Scientist: The target is a putative bacterial pterin-4-alpha-carbinolamine dehydratase, and the site is a mostly helical surface.

Target sequence: MIELSSKQCTESPGDGSALGQDETEELLSSLEPRWQLGEERKSISFTFTFDNYYQTMAFVNVVAQIAHQQNHHPELLISYRQCNIRYSTHSVGGLSVNDFICAAKINIAQKL

Starting minibinder, 70 residues: SSAEALKREAIAFLRERIAYYRRKYSGPDEGYLADLYATVINKAIARIREAESEEEVFRLLRNLDKVVGL

This is the structural model for those sequences.
Amino acid sequence: MIELSSKQCTESPGDGSALGQDETEELLSSLEPRWQLGEERKSISFTFTFDNYYQTMAFVNVVAQIAHQQNHHPELLISYRQCNIRYSTHSVGGLSVNDFICAAKINIAQKL
Amino acid sequence: SSAEALKREAIAFLRERIAYYRRKYSGPDEGYLADLYATVINKAIARIREAESEEEVFRLLRNLDKVVGL
């Protein structure tokens, strides 16, 4: 099985519907443990913490590159030392494989 | 050493990839895109400079490829 971080987001993930519970749990188990499942299985999120605002914003730009490369964009909540990243797929009304692909790439990029 | 030679070759390759993105996104409203790719690639270059083995350099390159597509 090809790991998630090596995959690419697609314009029409899956069959166009949100992932089910079993699929969601399987994909979540393959991510860094701190990725959290949102209410009703509609999003995943991760909070990164840094030493200062400059480091926080530098990482935000890395996330921006991934979002551009994959054409799949998160919601970001940015504060002085924290960046909360929330992924969901509006077109399916919940989660798609694309959310998990981008989450995996973000954790690879964080370790660079 | 062979590790230092690999570092130099990897860094040169990555600098050419930055130059590629500068050419690709050369339109008047596109420069920020090249900057985004350069940011990630330069982060990897910094890590490669500190690498202590060829294995570490290859690992960094494989991981960078997953993020930016080399």
């Amino acid at each position: 099985m090809i790991e998630l971080s090596s995959k690419q987001c697609t314009e029409s993930p899956g069959d166009g519907s949100a992932l089910g519970q079993d699929e969601t749990e399987e994909l979540l188990s393959s991510l860094e443990p701190r990725w959290q499942l949102g209410e009703e299985r509609k999003s995943i999120s991760f909070t990164f913490t840094f030493d200062n605002y400059y480091q926080t914003m530098a990482f935000v730009n890395v996330v921006a590159q991934i979002a551009h490369q994959q054409n799949h964009h998160p919601e970001l909540l940015i504060s002085y030392r924290q960046c909360n990243i929330r992924y969901s797929t509006h077109s399916v009304g919940g989660l798609s494989v694309n959310d998990f692909i981008c989450a995996a790439k973000i954790n690879i990029a964080q370790k660079l | 050493s062979s590790a230092e030679a690999l570092k130099r070759e990897a860094i040169a390759f990555l600098r050419e990839r930055i130059a590629y993105y500068r050419r690709k996104y050369s339109g008047p409203d596109e420069g920020y895109l090249a900057d985004l790719y350069a940011t990630v690639i330069n982060k990897a270059i910094a890590r490669i400079r500190e690498a202590e083995s060829e294995e570490e350099v290859f690992r960094l390159l494989r991981n960078l490829d997953k993020v930016v597509g080399l």

How do they meet?

Colleague: The binder's second and third helices lie against the target's Asn61 to Gln69 stretch and its C-terminal end, also reaching Glu3 and Ser5. All structures and binding outcomes here are computed, not measured. Each round changes the best design so far, called the reference.

Scientist: Is predicted binding lower or higher after Lys66Glu?

Colleague: Lower. Binder Lys66 forms a salt bridge with target Glu3, touches Ser5 and makes a backbone hydrogen bond to Lys105. The variant cannot be placed reliably, but two facing acids would probably repel.

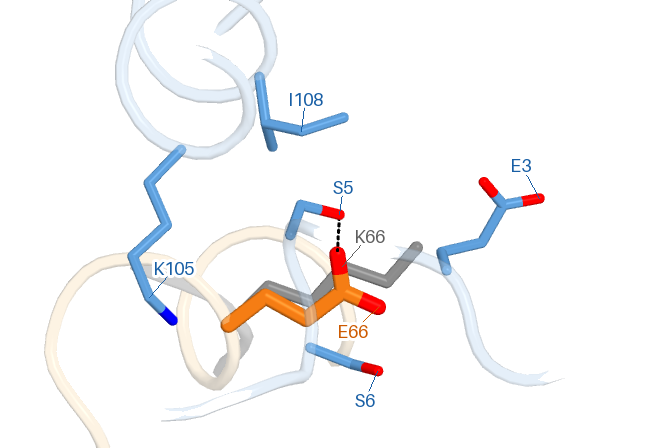
Lys66Glu near target Glu3, Ser5 and Lys105, with the old side chain gray, the new one orange and target residues blue. Only one of the repeated predictions is pictured each time, with dashes for its possible hydrogen bonds; a bond that most other predictions lack is treated as absent in the text.

Scientist: Explain what Lys43Val does to binding.

Colleague: It impairs predicted binding. Binder Lys43 rests against the target's last residue, Leu112, and hydrogen-bonds to its backbone. Valine's contacts are uncertain, though it lacks both lysine's reach and its amine.

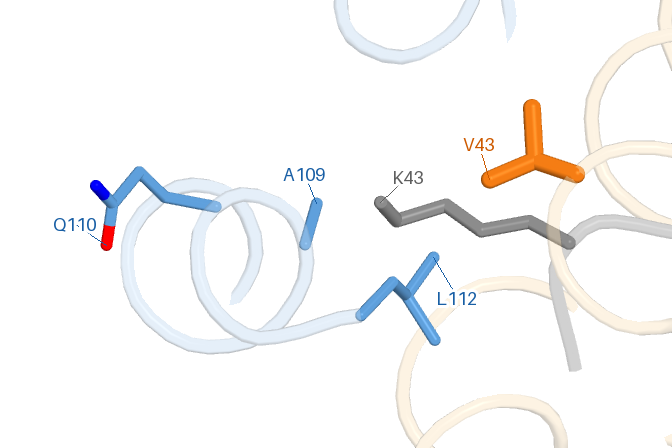
Lys43Val near target Ala109, Gln110 and Leu112.

Scientist: With Asn63Leu, would the binder hold on more firmly?

Colleague: No, less firmly, by prediction. Asn63, in the binder's third helix, touches target Ile108. Leucine seems a natural partner for isoleucine, but no dependable arrangement emerges to explain the loss.

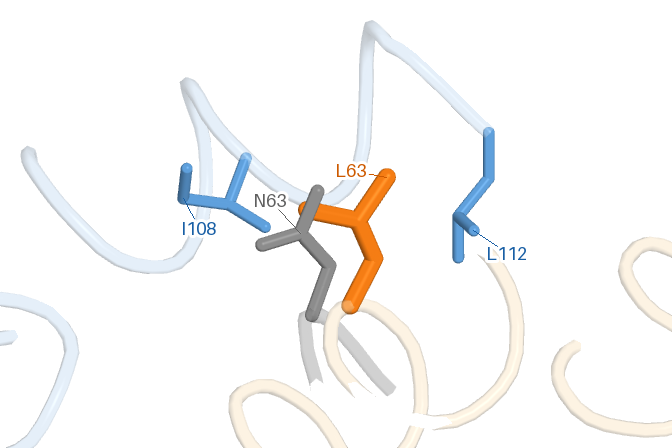
Asn63Leu near target Ile108 and Leu112.

Scientist: Is Val40His an improvement over the reference?

Colleague: No, a large predicted step backward. Val40, in the binder's second helix, nestles against target Val62 and Gln65. The variant's placement is unclear; a polar ring may be too big there.

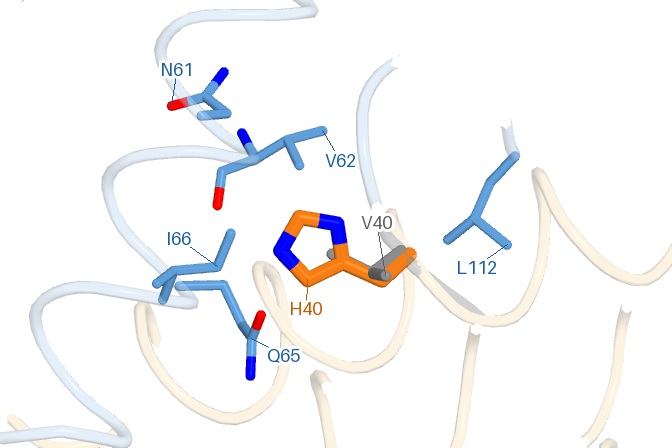
Val40His overlaid on the reference pose, near target Val62 and Gln65.

Scientist: True or false: Val40Arg would boost affinity.

Colleague: False; predicted affinity falls sharply, with no trustworthy complex. Like histidine, arginine puts bulk and polarity against target Val62, where a compact hydrophobic group seems preferred.

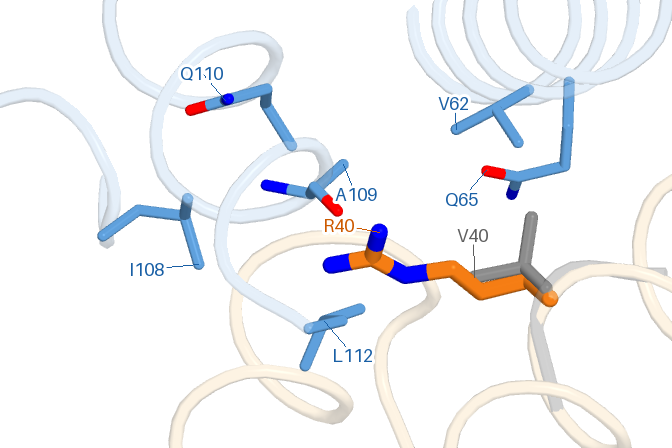
Val40Arg overlaid on the reference pose, near target Val62, Gln65 and Ala109.

Scientist: In what direction, if any, would Asn63Asp move binding?

Colleague: Upward in the prediction, so Asp63 joins the reference. It touches target Ile108 just as asparagine does, so contacts don't explain the gain. Its negative charge might suit the lysines in that target helix.

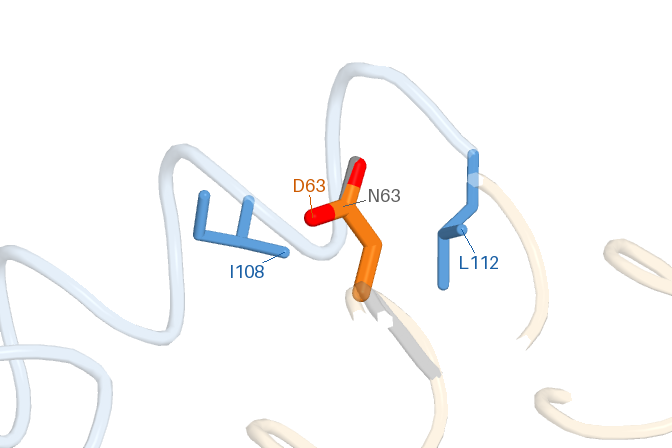
Asn63Asp near target Ile108 and Leu112.

Scientist: Is binding lower or higher after Tyr37Asn?

Colleague: Lower, as modelled. Binder Tyr37 spans target Gln65, His68 and Gln69, hydrogen-bonding to the last. Asparagine offers only a hydrogen bond to Gln65, and binder Tyr25 loses its bond to target His68. The shorter side chain probably covers too little surface.

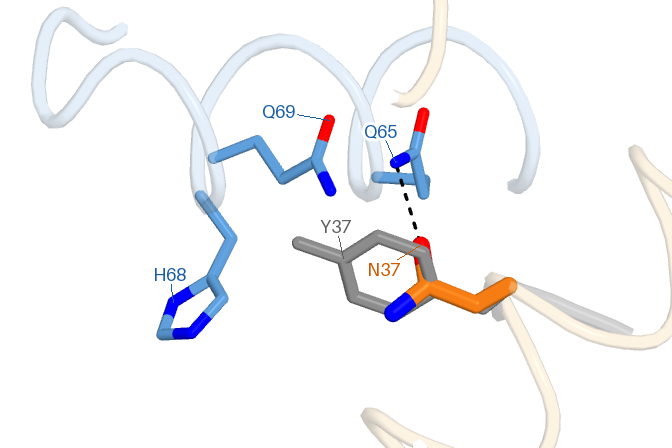
Tyr37Asn near target Gln65, His68 and Gln69.

Scientist: What does Val68Ile do to binding?

Colleague: It greatly impairs computed binding. Isoleucine keeps valine's backbone hydrogen bond to target Gln69 and adds contact with Gln65. However, binder Tyr25 loses its bond to target His68, and binder Leu36 leaves target Ala64. One extra carbon may shift the binder's seating.

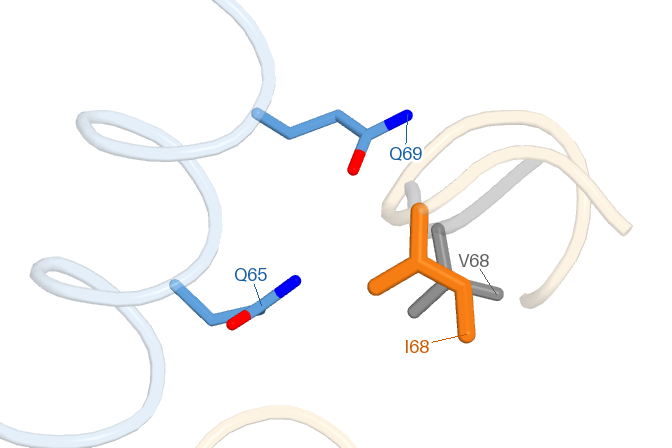
Val68Ile near target Gln65 and Gln69.

Scientist: Would Lys43Tyr give a firmer hold?

Colleague: No, a much weaker one is expected, and the binding geometry is unresolved. A rigid, neutral ring presumably cannot mimic lysine beside target Leu112, where the chain ends in a carboxylate.

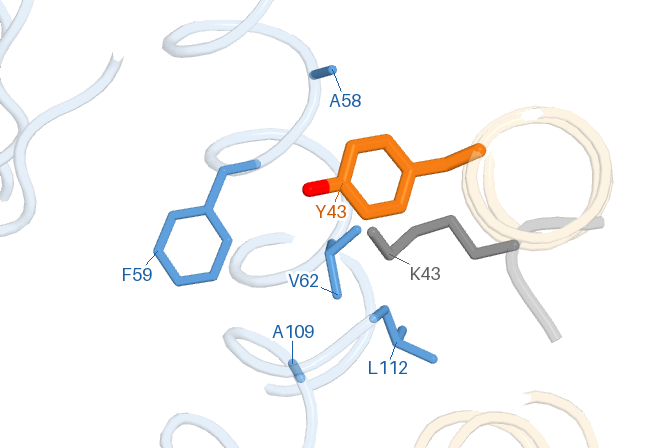
Lys43Tyr near target Val62, Ala109 and Leu112.

Scientist: Does Tyr37Met improve on the reference?

Colleague: No, it's a big predicted setback. Methionine still touches target Gln65 and Gln69 but gives up the His68 contact and the Gln69 hydrogen bond. Binder Tyr25 also loses its bond to His68. Both replacements suggest that the ring at position 37 helps organize this patch.

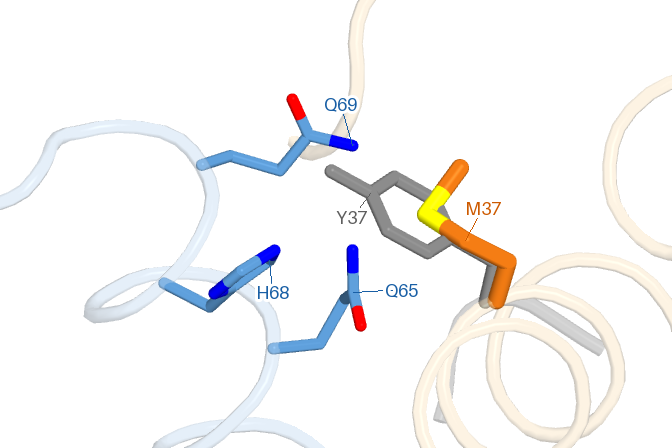
Tyr37Met near target Gln65, His68 and Gln69.

Scientist: True or false: Val67Gln would raise affinity.

Colleague: False; modelled affinity drops steeply. Binder Val67 sits among target Ile66, Ile108 and Ala109. Glutamine's position is uncertain, but burying an amide among those nonpolar side chains would likely be costly.

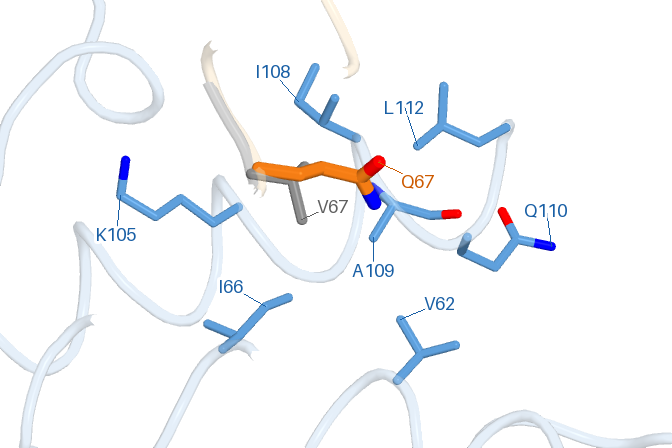
Val67Gln overlaid on the reference pose, near target Ile66, Ile108 and Ala109.

Scientist: Which way, if any, would Lys43Phe move binding?

Colleague: Far downward, by prediction, with no well-defined docking. Phenylalanine's side chain cannot donate lysine's hydrogen bond to target Leu112, and hydrophobic bulk apparently does not compensate.

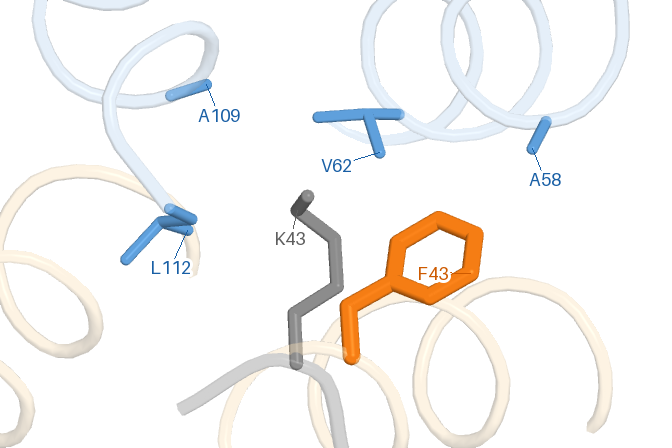
Lys43Phe near target Val62, Ala109 and Leu112.

Scientist: Is binding lower or higher after Asp63Ile?

Colleague: Lower, as computed. Isoleucine keeps the contact with target Ile108 and adds Leu112, but binder Val67 loses touch with Ile108. Together with the leucine result, this suggests that position 63 prefers a small polar residue.

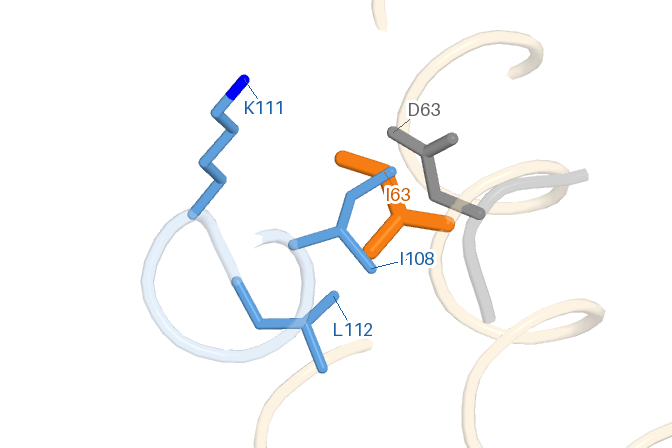
Asp63Ile near target Ile108, Lys111 and Leu112.

Scientist: Explain the effect of Lys43Met.

Colleague: It severely impairs predicted binding. Methionine still lies against target Leu112, without the hydrogen bond. Binder Val68 gains contact with target Gln65, but binder Tyr25 loses its bond to His68, and binder Tyr37 loses its His68 contact and Gln69 bond. Methionine roughly matches lysine's shape, which points to the charged amine as important.

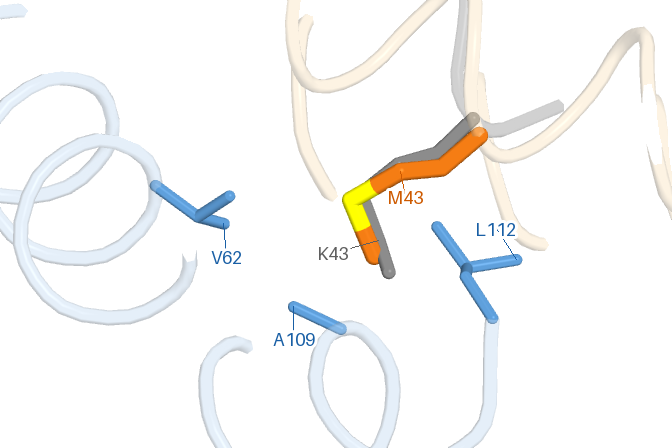
Lys43Met near target Val62, Ala109 and Leu112.

Scientist: Would the binder grip more firmly with Leu36Phe?

Colleague: No, far less firmly in the prediction. Binder Leu36 meets target Asn61, Ala64 and Gln65. The variant has no reliable fit, perhaps because the larger ring holds the helices apart.

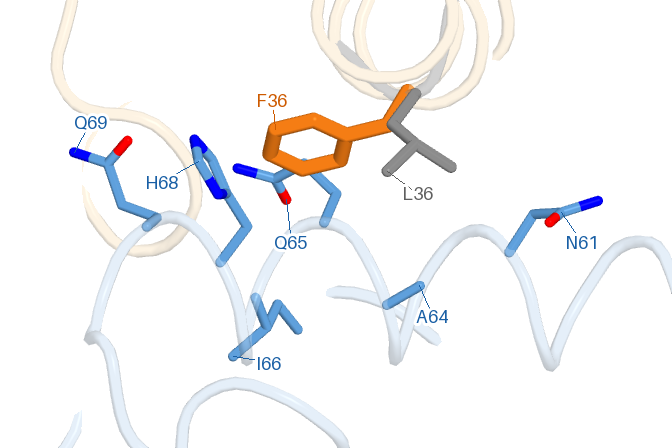
Leu36Phe overlaid on the reference pose, near target Asn61, Ala64 and Gln65.

Scientist: Is Asp35Ser an improvement over the reference?

Colleague: Yes, a predicted improvement, and it is carried forward. Neither residue at this second-helix position touches the target steadily. Binder Tyr32 gains a hydrogen bond to target Asn61, while binder Lys43 loses its bond to Leu112. The effect seems indirect, and the contacts leave its cause open.

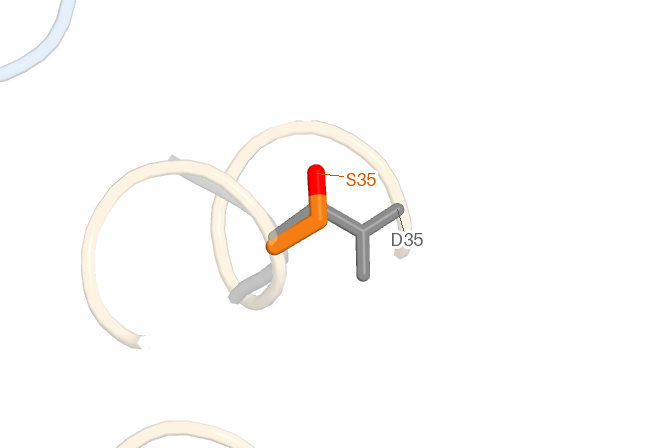
Asp35Ser, with no target residue close enough to be drawn.

Scientist: True or false: Lys43Ala would boost affinity.

Colleague: False; expected affinity falls a long way, and the complex becomes uncertain. In this reference, binder Lys43 only leans on target Leu112, so its length and charge appear to matter even without the hydrogen bond.

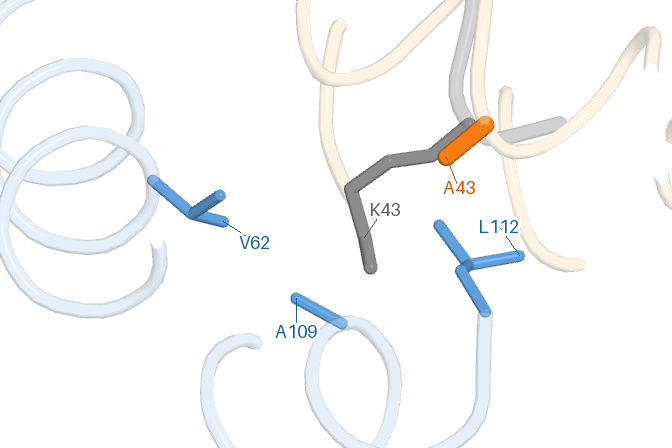
Lys43Ala near target Val62, Ala109 and Leu112.

Scientist: In what direction, if any, would Leu36Gly move binding?

Colleague: Strongly upward, as predicted, making this the reference. Leucine's packing gives way to glycine merely grazing target Asn61, Val62 and Gln65. Binder Tyr32 now meets target Ala64, while binder Leu33 touches Gln65 and Tyr37 hydrogen-bonds to it. In exchange, Tyr32 loses its Asn61 bond, and Tyr37 its His68 contact and Gln69 bond. Given phenylalanine's result, removing bulk plausibly lets the helices settle together.

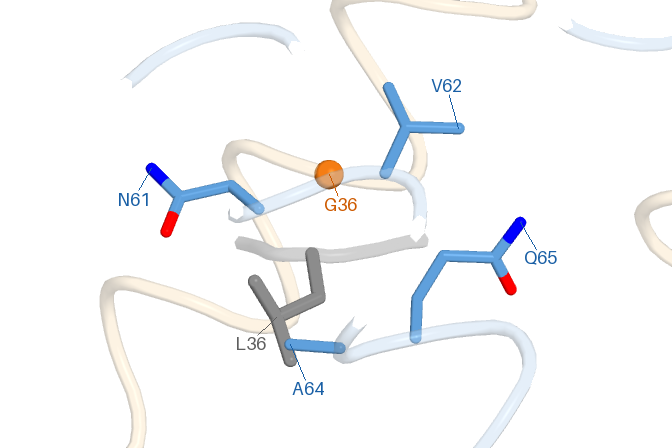
Leu36Gly near target Asn61, Val62, Ala64 and Gln65.

Scientist: Which design is best overall?

Colleague: Asp35Ser+Leu36Gly+Asn63Asp, which has a confidently modelled interface and far better predicted binding than the start.

Final sequence: SSAEALKREAIAFLRERIAYYRRKYSGPDEGYLASGYATVINKAIARIREAESEEEVFRLLRDLDKVVGL

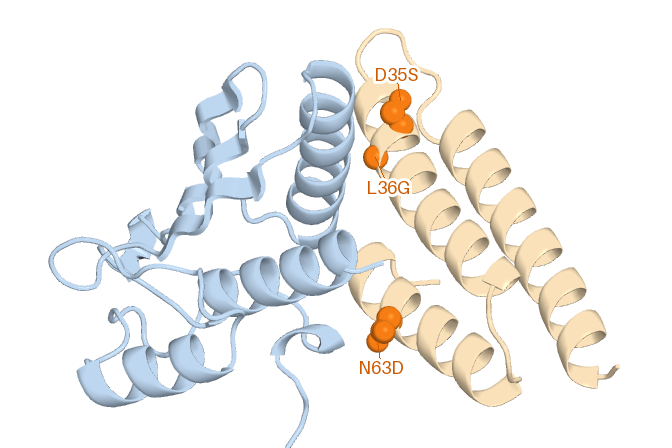
The final complex, target pale blue and binder pale orange, with the changes Asp35Ser+Leu36Gly+Asn63Asp as orange spheres.

Scientist: What does this target want from a binder?

Colleague: The predictions favor compact hydrophobic residues at the center: binder Val40 against target Val62 and Ala109, and binder Val67 against target Ile66, Ile108 and Ala109. Around them, they favor positive charges, with binder Lys66 beside target Glu3 and binder Lys43 at the target's C-terminus. Binder Arg47 also reaches that terminus, though no round tests it.

Along the target helix bearing Gln65 and His68, they favor the binder's Tyr37 and Val68, with glycine at 36 leaving room. Several losing changes also break the hydrogen bond between binder Tyr25 and target His68, so it looks worth keeping. Aspartate is preferred at binder position 63, and serine at 35.

They disfavor large polar residues at binder positions 40 and 67, added bulk at 36 or 68, hydrophobic residues at 63, an acid at 66, and every tested replacement of Lys43. An added contact can cost others nearby, so each side chain is best judged by how the whole interface fits.